Researcher: The target is an HD/PDEase domain-containing protein from Hypocreales.

Target sequence: MKRPLRQSLRRLVPEHPAALAALDIALSSLPHSIINHSFRVFLYAKAMNASSNEESLPTSPVKTIRIADHVLFVACILHDIGITEKYDSIARRFEVTSADEAANLLRSNGVDEDSIREAWLAISLHSSPGIAEYLPGTVGAMRKAIMAEFGAMDVPENELGEEERDLLLHGQDLERLDIETELGDAIVRQCRKSRTKAPSASWPGVMLRAFEQDPEHVGANKAFWDCS

Starting nanobody, numbered sequentially along the chain: QVQLVESGGGLVQAGGSLRLSCAASGYGLNNYNFGWFRQAPGKEREGVAAMSSTGRYTLYADSVKGRFTISRDKGKNTVYLQMDSLKPEDTATYYCAAGLSGFIMEFYNHWGQGTQVTVSS

Predicted starting complex, target first:
Amino acid sequence: MKRPLRQSLRRLVPEHPAALAALDIALSSLPHSIINHSFRVFLYAKAMNASSNEESLPTSPVKTIRIADHVLFVACILHDIGITEKYDSIARRFEVTSADEAANLLRSNGVDEDSIREAWLAISLHSSPGIAEYLPGTVGAMRKAIMAEFGAMDVPENELGEEERDLLLHGQDLERLDIETELGDAIVRQCRKSRTKAPSASWPGVMLRAFEQDPEHVGANKAFWDCS
Amino acid sequence: QVQLVESGGGLVQAGGSLRLSCAASGYGLNNYNFGWFRQAPGKEREGVAAMSSTGRYTLYADSVKGRFTISRDKGKNTVYLQMDSLKPEDTATYYCAAGLSGFIMEFYNHWGQGTQVTVSS
């Protein structure tokens, strides 16, 4: 059964079959908190992409391409799909599972392979602090969007439209709904079932170890922000 | 901007009770986690209690568990700290705080001015 979607959020969805298909999957599979979180990440990622004013740093040797808004939307709306129960038996980290699902959907909708690769990388690396935010293009933008979502980075608000800014600031249609706790608990729940999803040098790994040291902690455990 | 105003502090005998209030105003209040912090003279500010934006999750310092209760009246946009079985070591300035990103002190970006609680032996 699909979750209802407010009209204000529907207007944010790019007019493309891939975006509509991804939205359908998200509304059928994700809790309300993660759906809203994913929309906020999309808005932040768009702002991060638009804020491309150059620092005086050298050009990065990492190749990147410009991806369309509907590809960015698919990456953002599905980036946490791997933490749902459907994927509990998959041995891969939820980030990789999410990336695989997004790539498969994009491919099925005729998106070019270079754009698919960019989206896959952005999703797979979104929880890689200290590396991913320095990558050019969508990978960096999406990592910075995650940092903004959890309070580790400011958003270039001048790159947001008036309606988008209102949604983020006032929160009426895009409420947070305890996302840090909801997401952190979902990750730990899944990793307790399959430790191969939680290698030592990973966000899930740090989260799982913190849980094991203090299972009675209510809410997101202390490690959430170390690696998010 | 979110504004926070504490009230309800005062002088109380050990074993007594107080209820602190934090009146919140501003936009998007339903998205905020709320916390109570305290600071005794010469000590670092420390967390006492926290409540998530939906009220579904609460957290208490070990030193106050079973004695203190955080609660919220969404209709009045007011957060409370009920303090029972008070001890002299609870003497401190108590601060209400609000933040979007969880319960870690560095992510609380709105703070009240504080209210003094003094517990005499």
């Amino acid at each position: 059964m699909k979750r209802p979607l407010r009209q204000s959020l529907r207007r944010l969805v790019p007019e493309h079959p891939a975006a509509l298909a991804a939205l359908d999957i998200a509304l059928s599979s994700l809790p309300h908190s993660i759906i809203n979180h994913s929309f906020r990440v999309f808005l932040y990622a768009k702002a991060m992409n638009a804020s491309s004013n150059e620092e005086s740093l050298p050009t990065s040797p990492v190749k990147t391409i410009r991806i369309a808004d509907h590809v960015l939307f698919v990456a953002c709306i599905l980036h946490d799909i791997g933490i749902t129960e459907k994927y509990d038996s998959i041995a891969r980290r939820f980030e990789v599972t999410s990336a695989d699902e997004a790539a498969n959907l994009l491919r099925s909708n005729g998106v070019d392979e270079d754009s698919i690769r960019e989206a896959w990388l952005a999703i797979s690396l979104h929880s890689s602090p200290g590396i991913a935010e320095y990558l050019p293009g969508t990978v960096g933008a999406m990592r910075k969007a995650i940092m903004a979502e959890f309070g580790a980075m400011d958003v270039p608000e001048n790159e947001l439209g008036e309606e988008e800014r209102d949604l983020l600031l006032h929160g009426q249609d895009l409420e947070r709904l305890d996302i840090e706790t909801e997401l952190g608990d979902a990750i730990v729940r899944q990793c307790r079932k399959s430790r191969t999803k939680a290698p030592s040098a990973s966000w899930p790994g740090v989260m799982l170890r913190a849980f094991e040291q203090d299972p009675e902690h209510v809410g997101a455990n202390k490690a959430f922000w170390d690696c998010s | 901007q979110v504004q926070l105003v504490e009230s309800g502090g005062g002088l109380v005998q050990a074993g007594g009770s107080l209820r602190l209030s934090c009146a919140a105003s501003g936009y998007g209040l339903n998205n905020y986690n709320f916390g109570w912090f305290r600071q005794a003279p010469g000590k670092e500010r420390e967390g006492v209690a926290a409540m998530s934006s939906t009220g579904r999750y609460t957290l208490y310092a070990d030193s106050v568990k079973g004695r203190f209760t955080i609660s919220r009246d969404k209709g009045k946009n007011t957060v409370y700290l009920q303090m029972d079985s008070l001890k002299p070591e609870d003497t401190a300035t108590y601060y209400c705080a609000a933040g979007l990103s969880g319960f870690i002190m560095e992510f609380y970006n709105h703070w009240g001015q504080g209210t003094q609680v003094t517990v005499s032996s």

Modeller: The structures and binding effects here are all computed estimates that only experiments could confirm.

Researcher: The first step swaps Y to H at position 57 in the binder's CDR2. Y57 lies against target D178, T181 and G219 and hydrogen-bonds to E182. Is predicted binding weaker or stronger?

Modeller: Weaker, with no reliable placement on the target. Histidine is shorter and may be unable to cover that patch while reaching target E182.

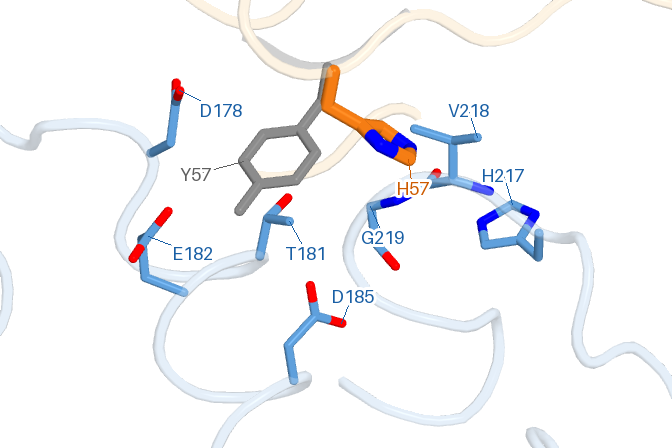
Y to H at position 57 near target D178, T181 and E182, with the old side chain gray, the new one orange and target residues blue. Throughout, dashed lines are the polar contacts of just the one model drawn; the text goes by what most predictions agree on, which may be fewer bonds.

Researcher: Next come S to I at position 53, F to M at 103 and I to A at 104. S53 hydrogen-bonds to target D178; in CDR3, F103 grazes target W225 and I104 rests on it. What's the likely effect?

Modeller: Likely a loss in binding, and the pose is uncertain. Removing the serine hydroxyl or trimming the hydrophobic contact could each contribute.

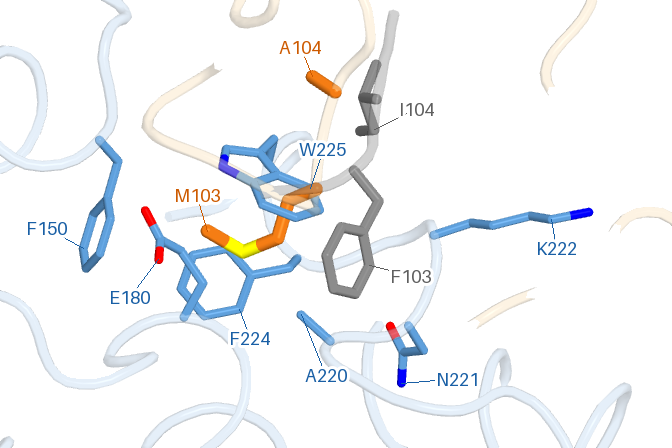
F to M at position 103 and I to A at 104, near target F224 and W225.

Researcher: Take T to H at position 54, R to K at 56 and G to I at 102. T54 contacts target L177 and hydrogen-bonds to D178, R56 forms a salt bridge with target E182, and G102 skims target E180 and W225. Is binding preserved, improved or reduced?

Modeller: Preserved, by prediction. H54 keeps the backbone bond to target D178 but loses the side-chain one, K56 keeps the salt bridge, and I102's backbone bonds to target E180. Gains and losses may cancel. The parent sequence, the best so far, stays.

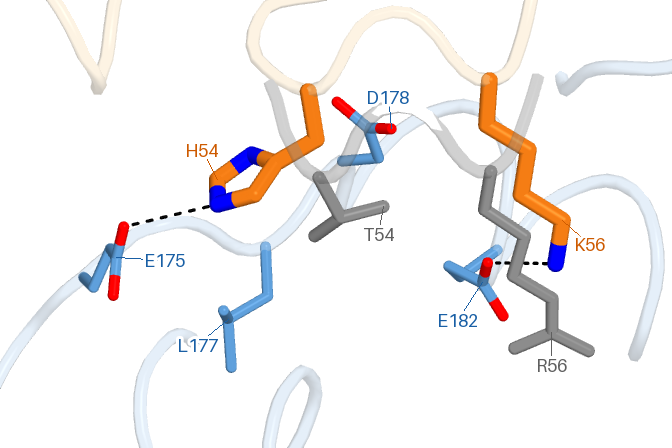
T to H at position 54 and R to K at 56, beside target L177, D178 and E182.

Researcher: In CDR3, S101 touches target F150 and hydrogen-bonds to its backbone. Weaker or stronger with S to Y at position 101?

Modeller: Much stronger in the model, and this becomes the parent sequence. Y101 gives up the hydrogen bond but spreads across target F150, G151 and R176, so burying more surface probably outweighs that loss.

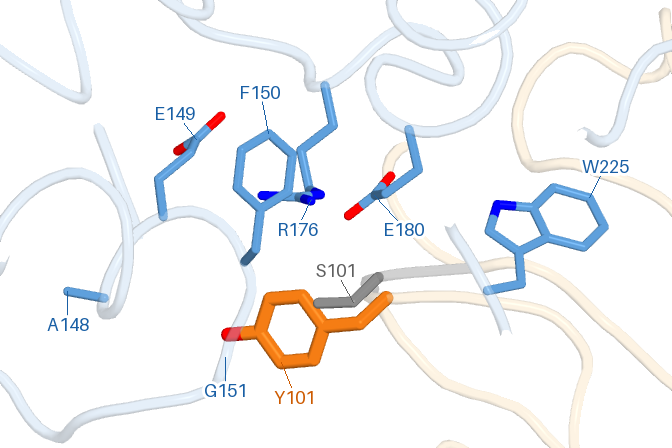
S to Y at position 101, with target F150, G151 and R176.

Researcher: Now N to M at position 31, Y to S at 101 and F to Y at 103. In CDR1, N31 leans on target R176 and bonds to its backbone. Y101 covers the patch around target F150, and F103 sits on target W225. What should we expect?

Modeller: Likely a large loss in binding, with no dependable pose. Undoing the previous gain may contribute, but the swaps can't be separated here.

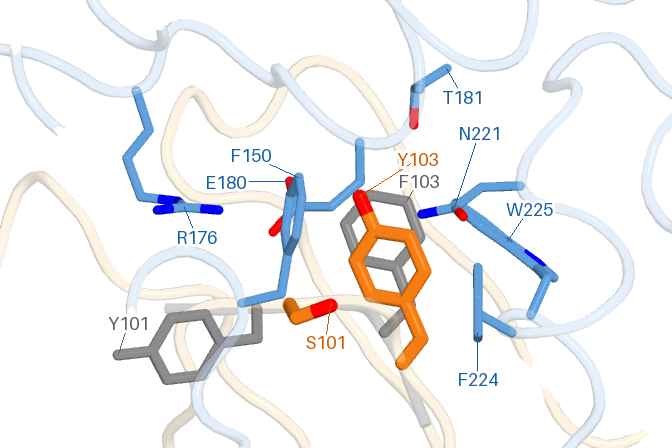
Y to S at position 101 and F to Y at 103, near target F150 and W225.

Researcher: How does binding fare with only N to M at position 31, the residue bonded to target R176?

Modeller: It is predicted to be sharply reduced, again without a settled pose, so this swap alone could explain the previous drop. Methionine lacks the amide that presumably secures CDR1 to the target backbone.

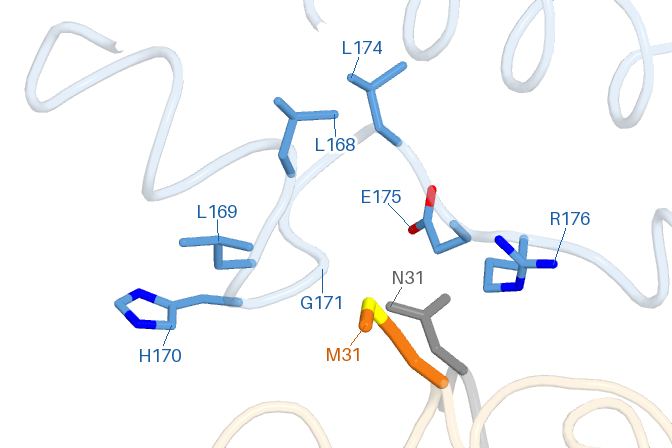
N to M at position 31, beside target E175 and R176.

Researcher: M105 in CDR3 has no lasting target contact. Weaker or stronger with M to R at position 105?

Modeller: Neither, as modelled. The binder shifts and R105 meets target C227, a contact that apparently adds little. The swap isn't kept.

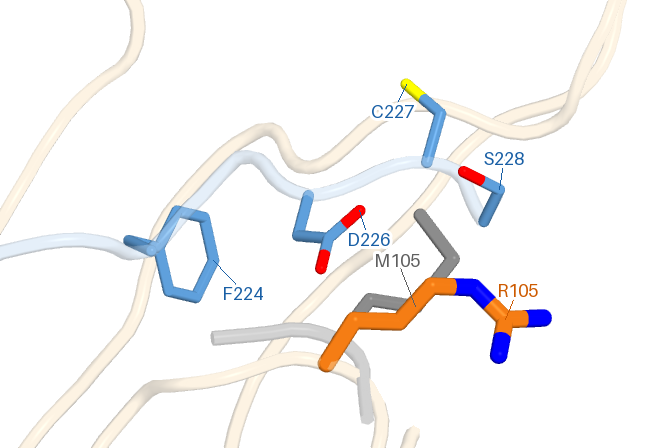
M to R at position 105, near target D226, C227 and S228.

Researcher: Combine M to R at position 105 with F to Y at 103 and E to P at 106. Of the old residues, only F103 has a steady contact, with target W225. What's the likely effect?

Modeller: Likely no real change in binding, so the parent sequence stands. The pose moves and Y103 lies against target F150, perhaps trading one aromatic partner for another. R105 and P106 find no steady partner.

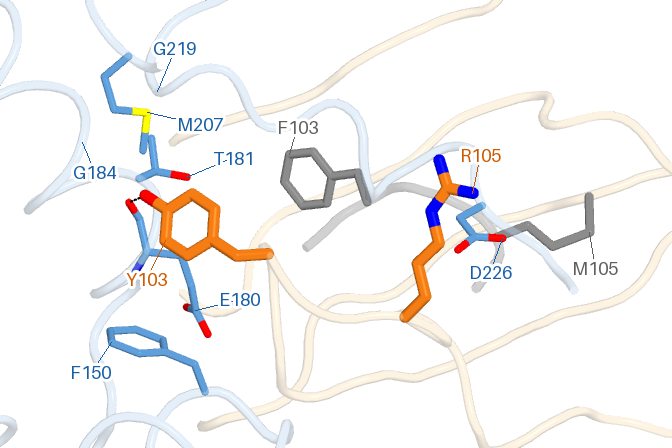
F to Y at position 103 and M to R at 105, with target F150, E180 and D226.

Researcher: Consider N to D at position 31, S to Y at 52 and L to D at 59. N31 bonds to target R176, while in CDR2 S52 bonds to target D178 and L59 touches target W225. Is binding preserved, improved or reduced?

Modeller: Greatly reduced in the prediction, with no trustworthy pose. Any swap could be responsible: aspartate lacks asparagine's hydrogen-bond donor, tyrosine may crowd target D178, and a charge replaces a hydrophobic contact.

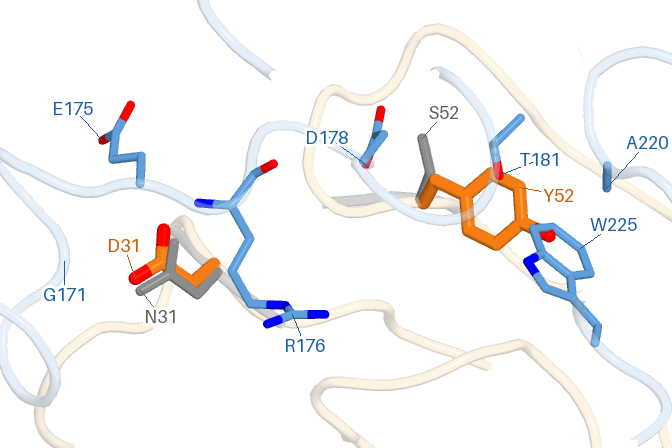
S to Y at position 52 and N to D at 31, near target R176 and D178.

Researcher: Next are T to E at position 54, F to G at 103 and I to E at 104. T54 bonds to target D178, F103 rests on target W225, and I104 now only brushes it. Weaker or stronger?

Modeller: Far weaker, the model suggests, and the placement is unclear. E54 may repel target D178, while glycine leaves no ring to meet target W225.

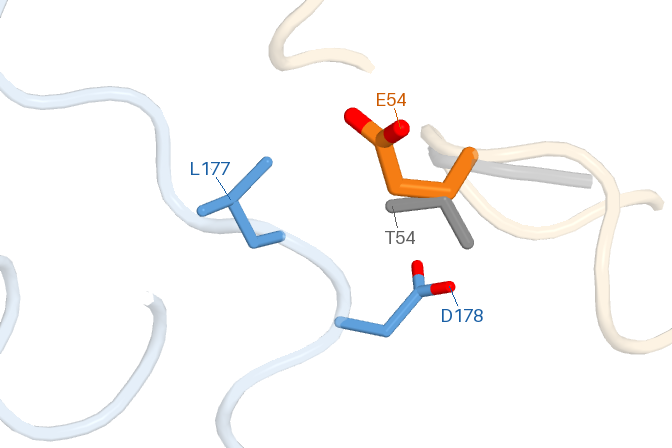
T to E at position 54, beside target L177 and D178.

Researcher: What would you expect from Y to E at position 27, G to S at 28 and Y to V at 101? In CDR1, Y27 lies on target H170 and G28 grazes it. Y101 spans target F150, G151 and R176.

Modeller: Likely a heavy loss in binding, with no clear pose. Both tyrosines lose their broad contact surfaces, though the cost can't be assigned to either.

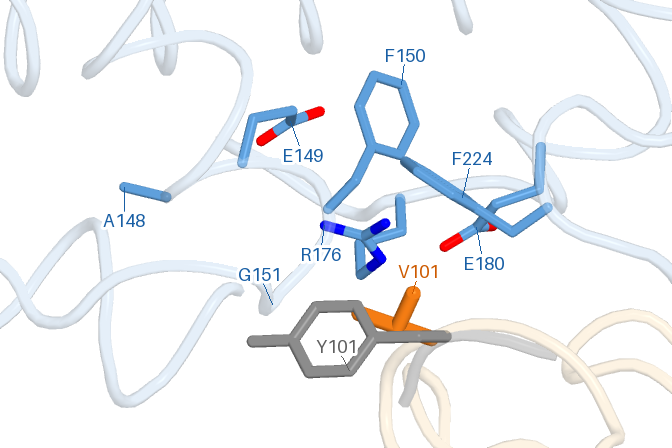
Y to V at position 101, near target F150, G151 and R176.

Researcher: Take N to G at position 33, T to I at 54 and I to L at 104. N33 in CDR1 skims target D178, T54 bonds to it, and I104 brushes target W225. Is binding preserved, improved or reduced?

Modeller: Strongly reduced, by prediction, and the pose is unresolved. Isoleucine cannot bond through its side chain, but H54 lost that bond without an overall penalty, so shape or the other swaps may matter.

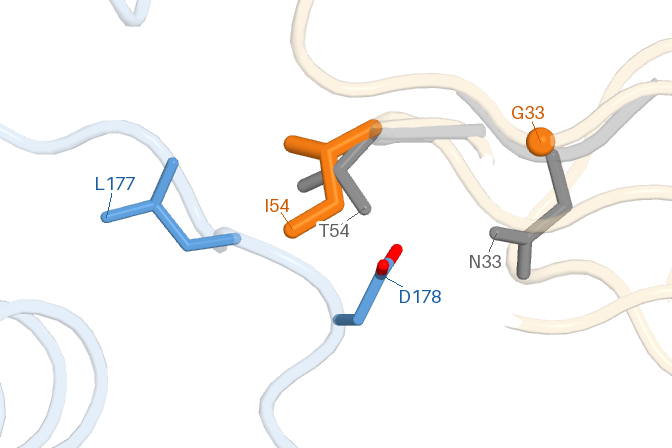
T to I at position 54 and N to G at 33, near target L177 and D178.

Researcher: S52 hydrogen-bonds to target D178. Weaker or stronger with just S to D at position 52?

Modeller: Much weaker as computed, with no convincing placement. Replacing a hydroxyl with a carboxylate probably turns that hydrogen bond into repulsion.

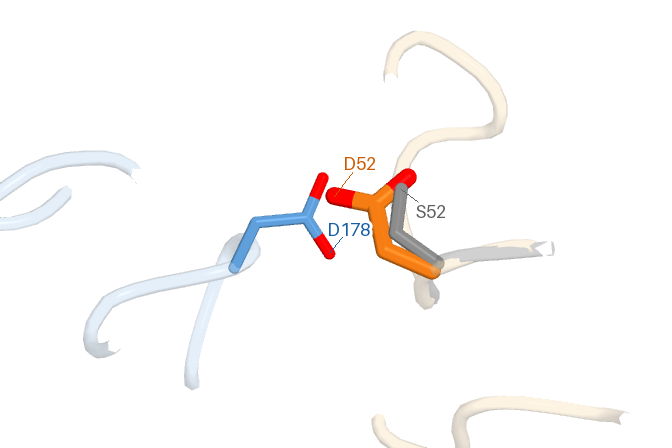
S to D at position 52, next to target D178.

Researcher: Now N to R at position 30, Y to F at 57 and Y to L at 101. N30 in CDR1 bonds to target E175, Y57 bonds to target E182, and Y101 covers the target's F150 patch. What's the likely effect?

Modeller: Likely a large loss in binding, and no pose is reliable. F57 lacks the bonding hydroxyl and L101 offers less surface, but neither is separated from R30.

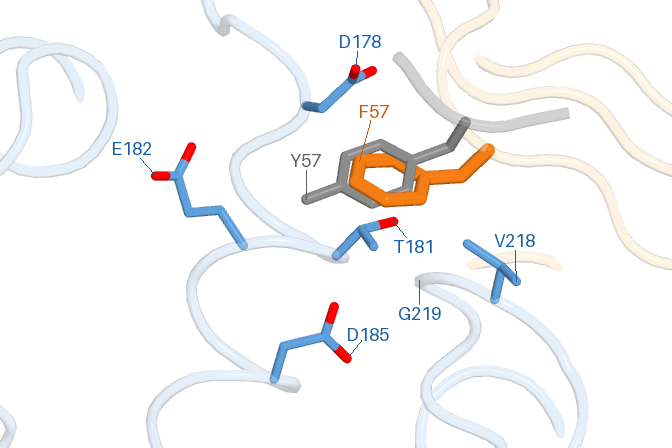
Y to F at position 57, near target D178, T181 and E182.

Researcher: Within CDR3, take G to M at position 102, F to Y at 103 and F to L at 107. G102 has no steady partner, F103 sits on target W225, and F107 grazes it. Is binding preserved, improved or reduced?

Modeller: Greatly improved in the prediction, giving a new parent sequence. The binder repositions: M102's backbone bonds to target E180, L107 meets target A152, and Y103 settles among target E180, G219 and N221, hydrogen-bonding to T181. Y101 loses target G151 and R176. Since I102 and Y103 each appeared in neutral variants, the gain may depend on this combination.

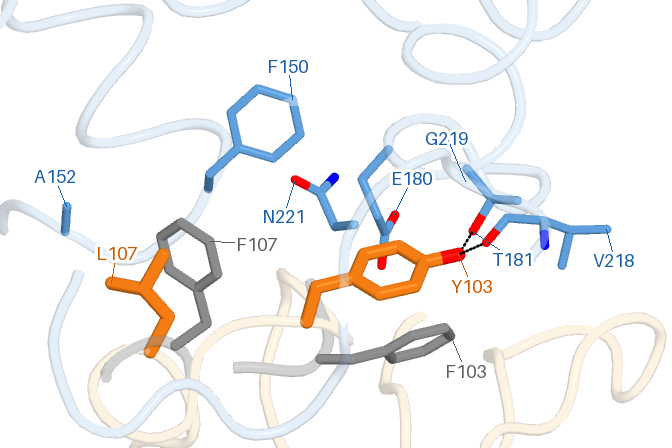
F to Y at position 103 and F to L at 107, with target A152, E180 and T181.

Researcher: Next come Y to S at position 101, I to R at 104 and M to R at 105. Y101 now lies against target F150 and E180; the other two have no steady contact. Weaker or stronger?

Modeller: Stronger as modelled, and all three are carried forward. S101 hydrogen-bonds to target E180, R104 lies on target F224, and R105 on target W225. Arginine suits aromatic faces, which may help, and the earlier shift may have made Y101 dispensable. In CDR2, R56 now pairs with target D178, while Y57 loses its bond to target E182.

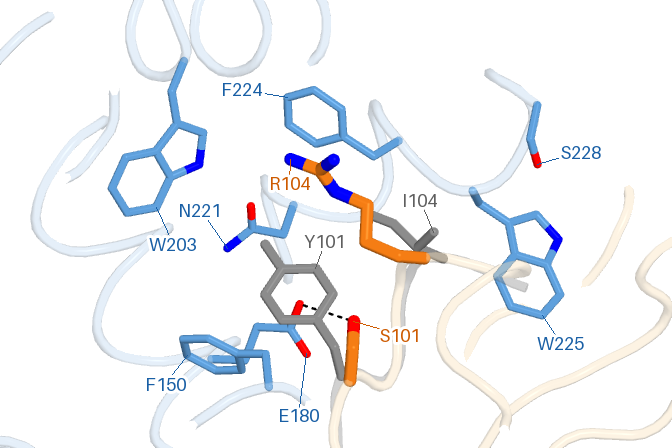
Y to S at position 101 and I to R at 104, with target E180, F224 and W225.

Researcher: Consider Y to D at position 103, R to H at 104 and L to T at 107. Y103 touches target E180, N221 and K222 and bonds to T181 and the W225 backbone. R104 rests on target F224, and L107 on target F150 and A152. What should we expect?

Modeller: Likely a large loss in binding. The pose shifts, D103 sits close to the like-charged target E180, and H104 and T107 make only glancing contact. Repulsion and looser packing probably both contribute.

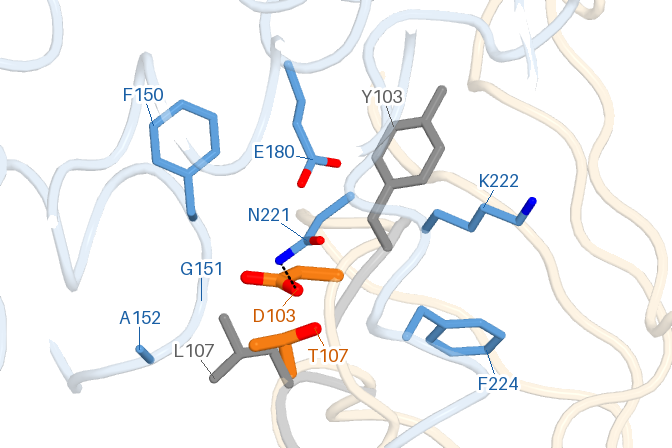
Y to D at position 103 and L to T at 107, near target F150, A152 and E180.

Researcher: Which design comes out best overall?

Modeller: The parent sequence from step sixteen, with a confidently modelled interface and much stronger predicted binding than the start. It carries M102, Y103, R104, R105 and L107, with serine restored at 101.

Final sequence: QVQLVESGGGLVQAGGSLRLSCAASGYGLNNYNFGWFRQAPGKEREGVAAMSSTGRYTLYADSVKGRFTISRDKGKNTVYLQMDSLKPEDTATYYCAAGLSMYRRELYNHWGQGTQVTVSS

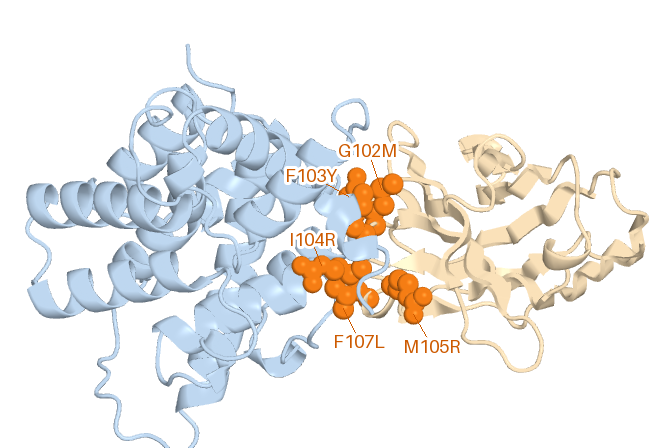
The final complex, with the target pale blue, the binder pale orange and side chains differing from the start as orange spheres.

Researcher: What does this target want from a binder?

Modeller: The predictions favor small hydroxyl residues at binder positions 52 to 54 around target L177 and D178, a positive charge at 56, tyrosine at 57, and asparagine at 31 against target R176.

In CDR3, they favor Y103 bonding to target T181, M102 presenting its backbone to target E180, hydrophobic L100 and L107 around target F150, and arginines at 104 and 105 over target F224 and W225. Most of that support comes from combined swaps. Position 101 seems to depend on the pose, with tyrosine favored before the CDR3 changes and serine fitting afterwards.

Above all, they argue against methionine at 31, histidine at 57, and acidic side chains facing target D178 or E180.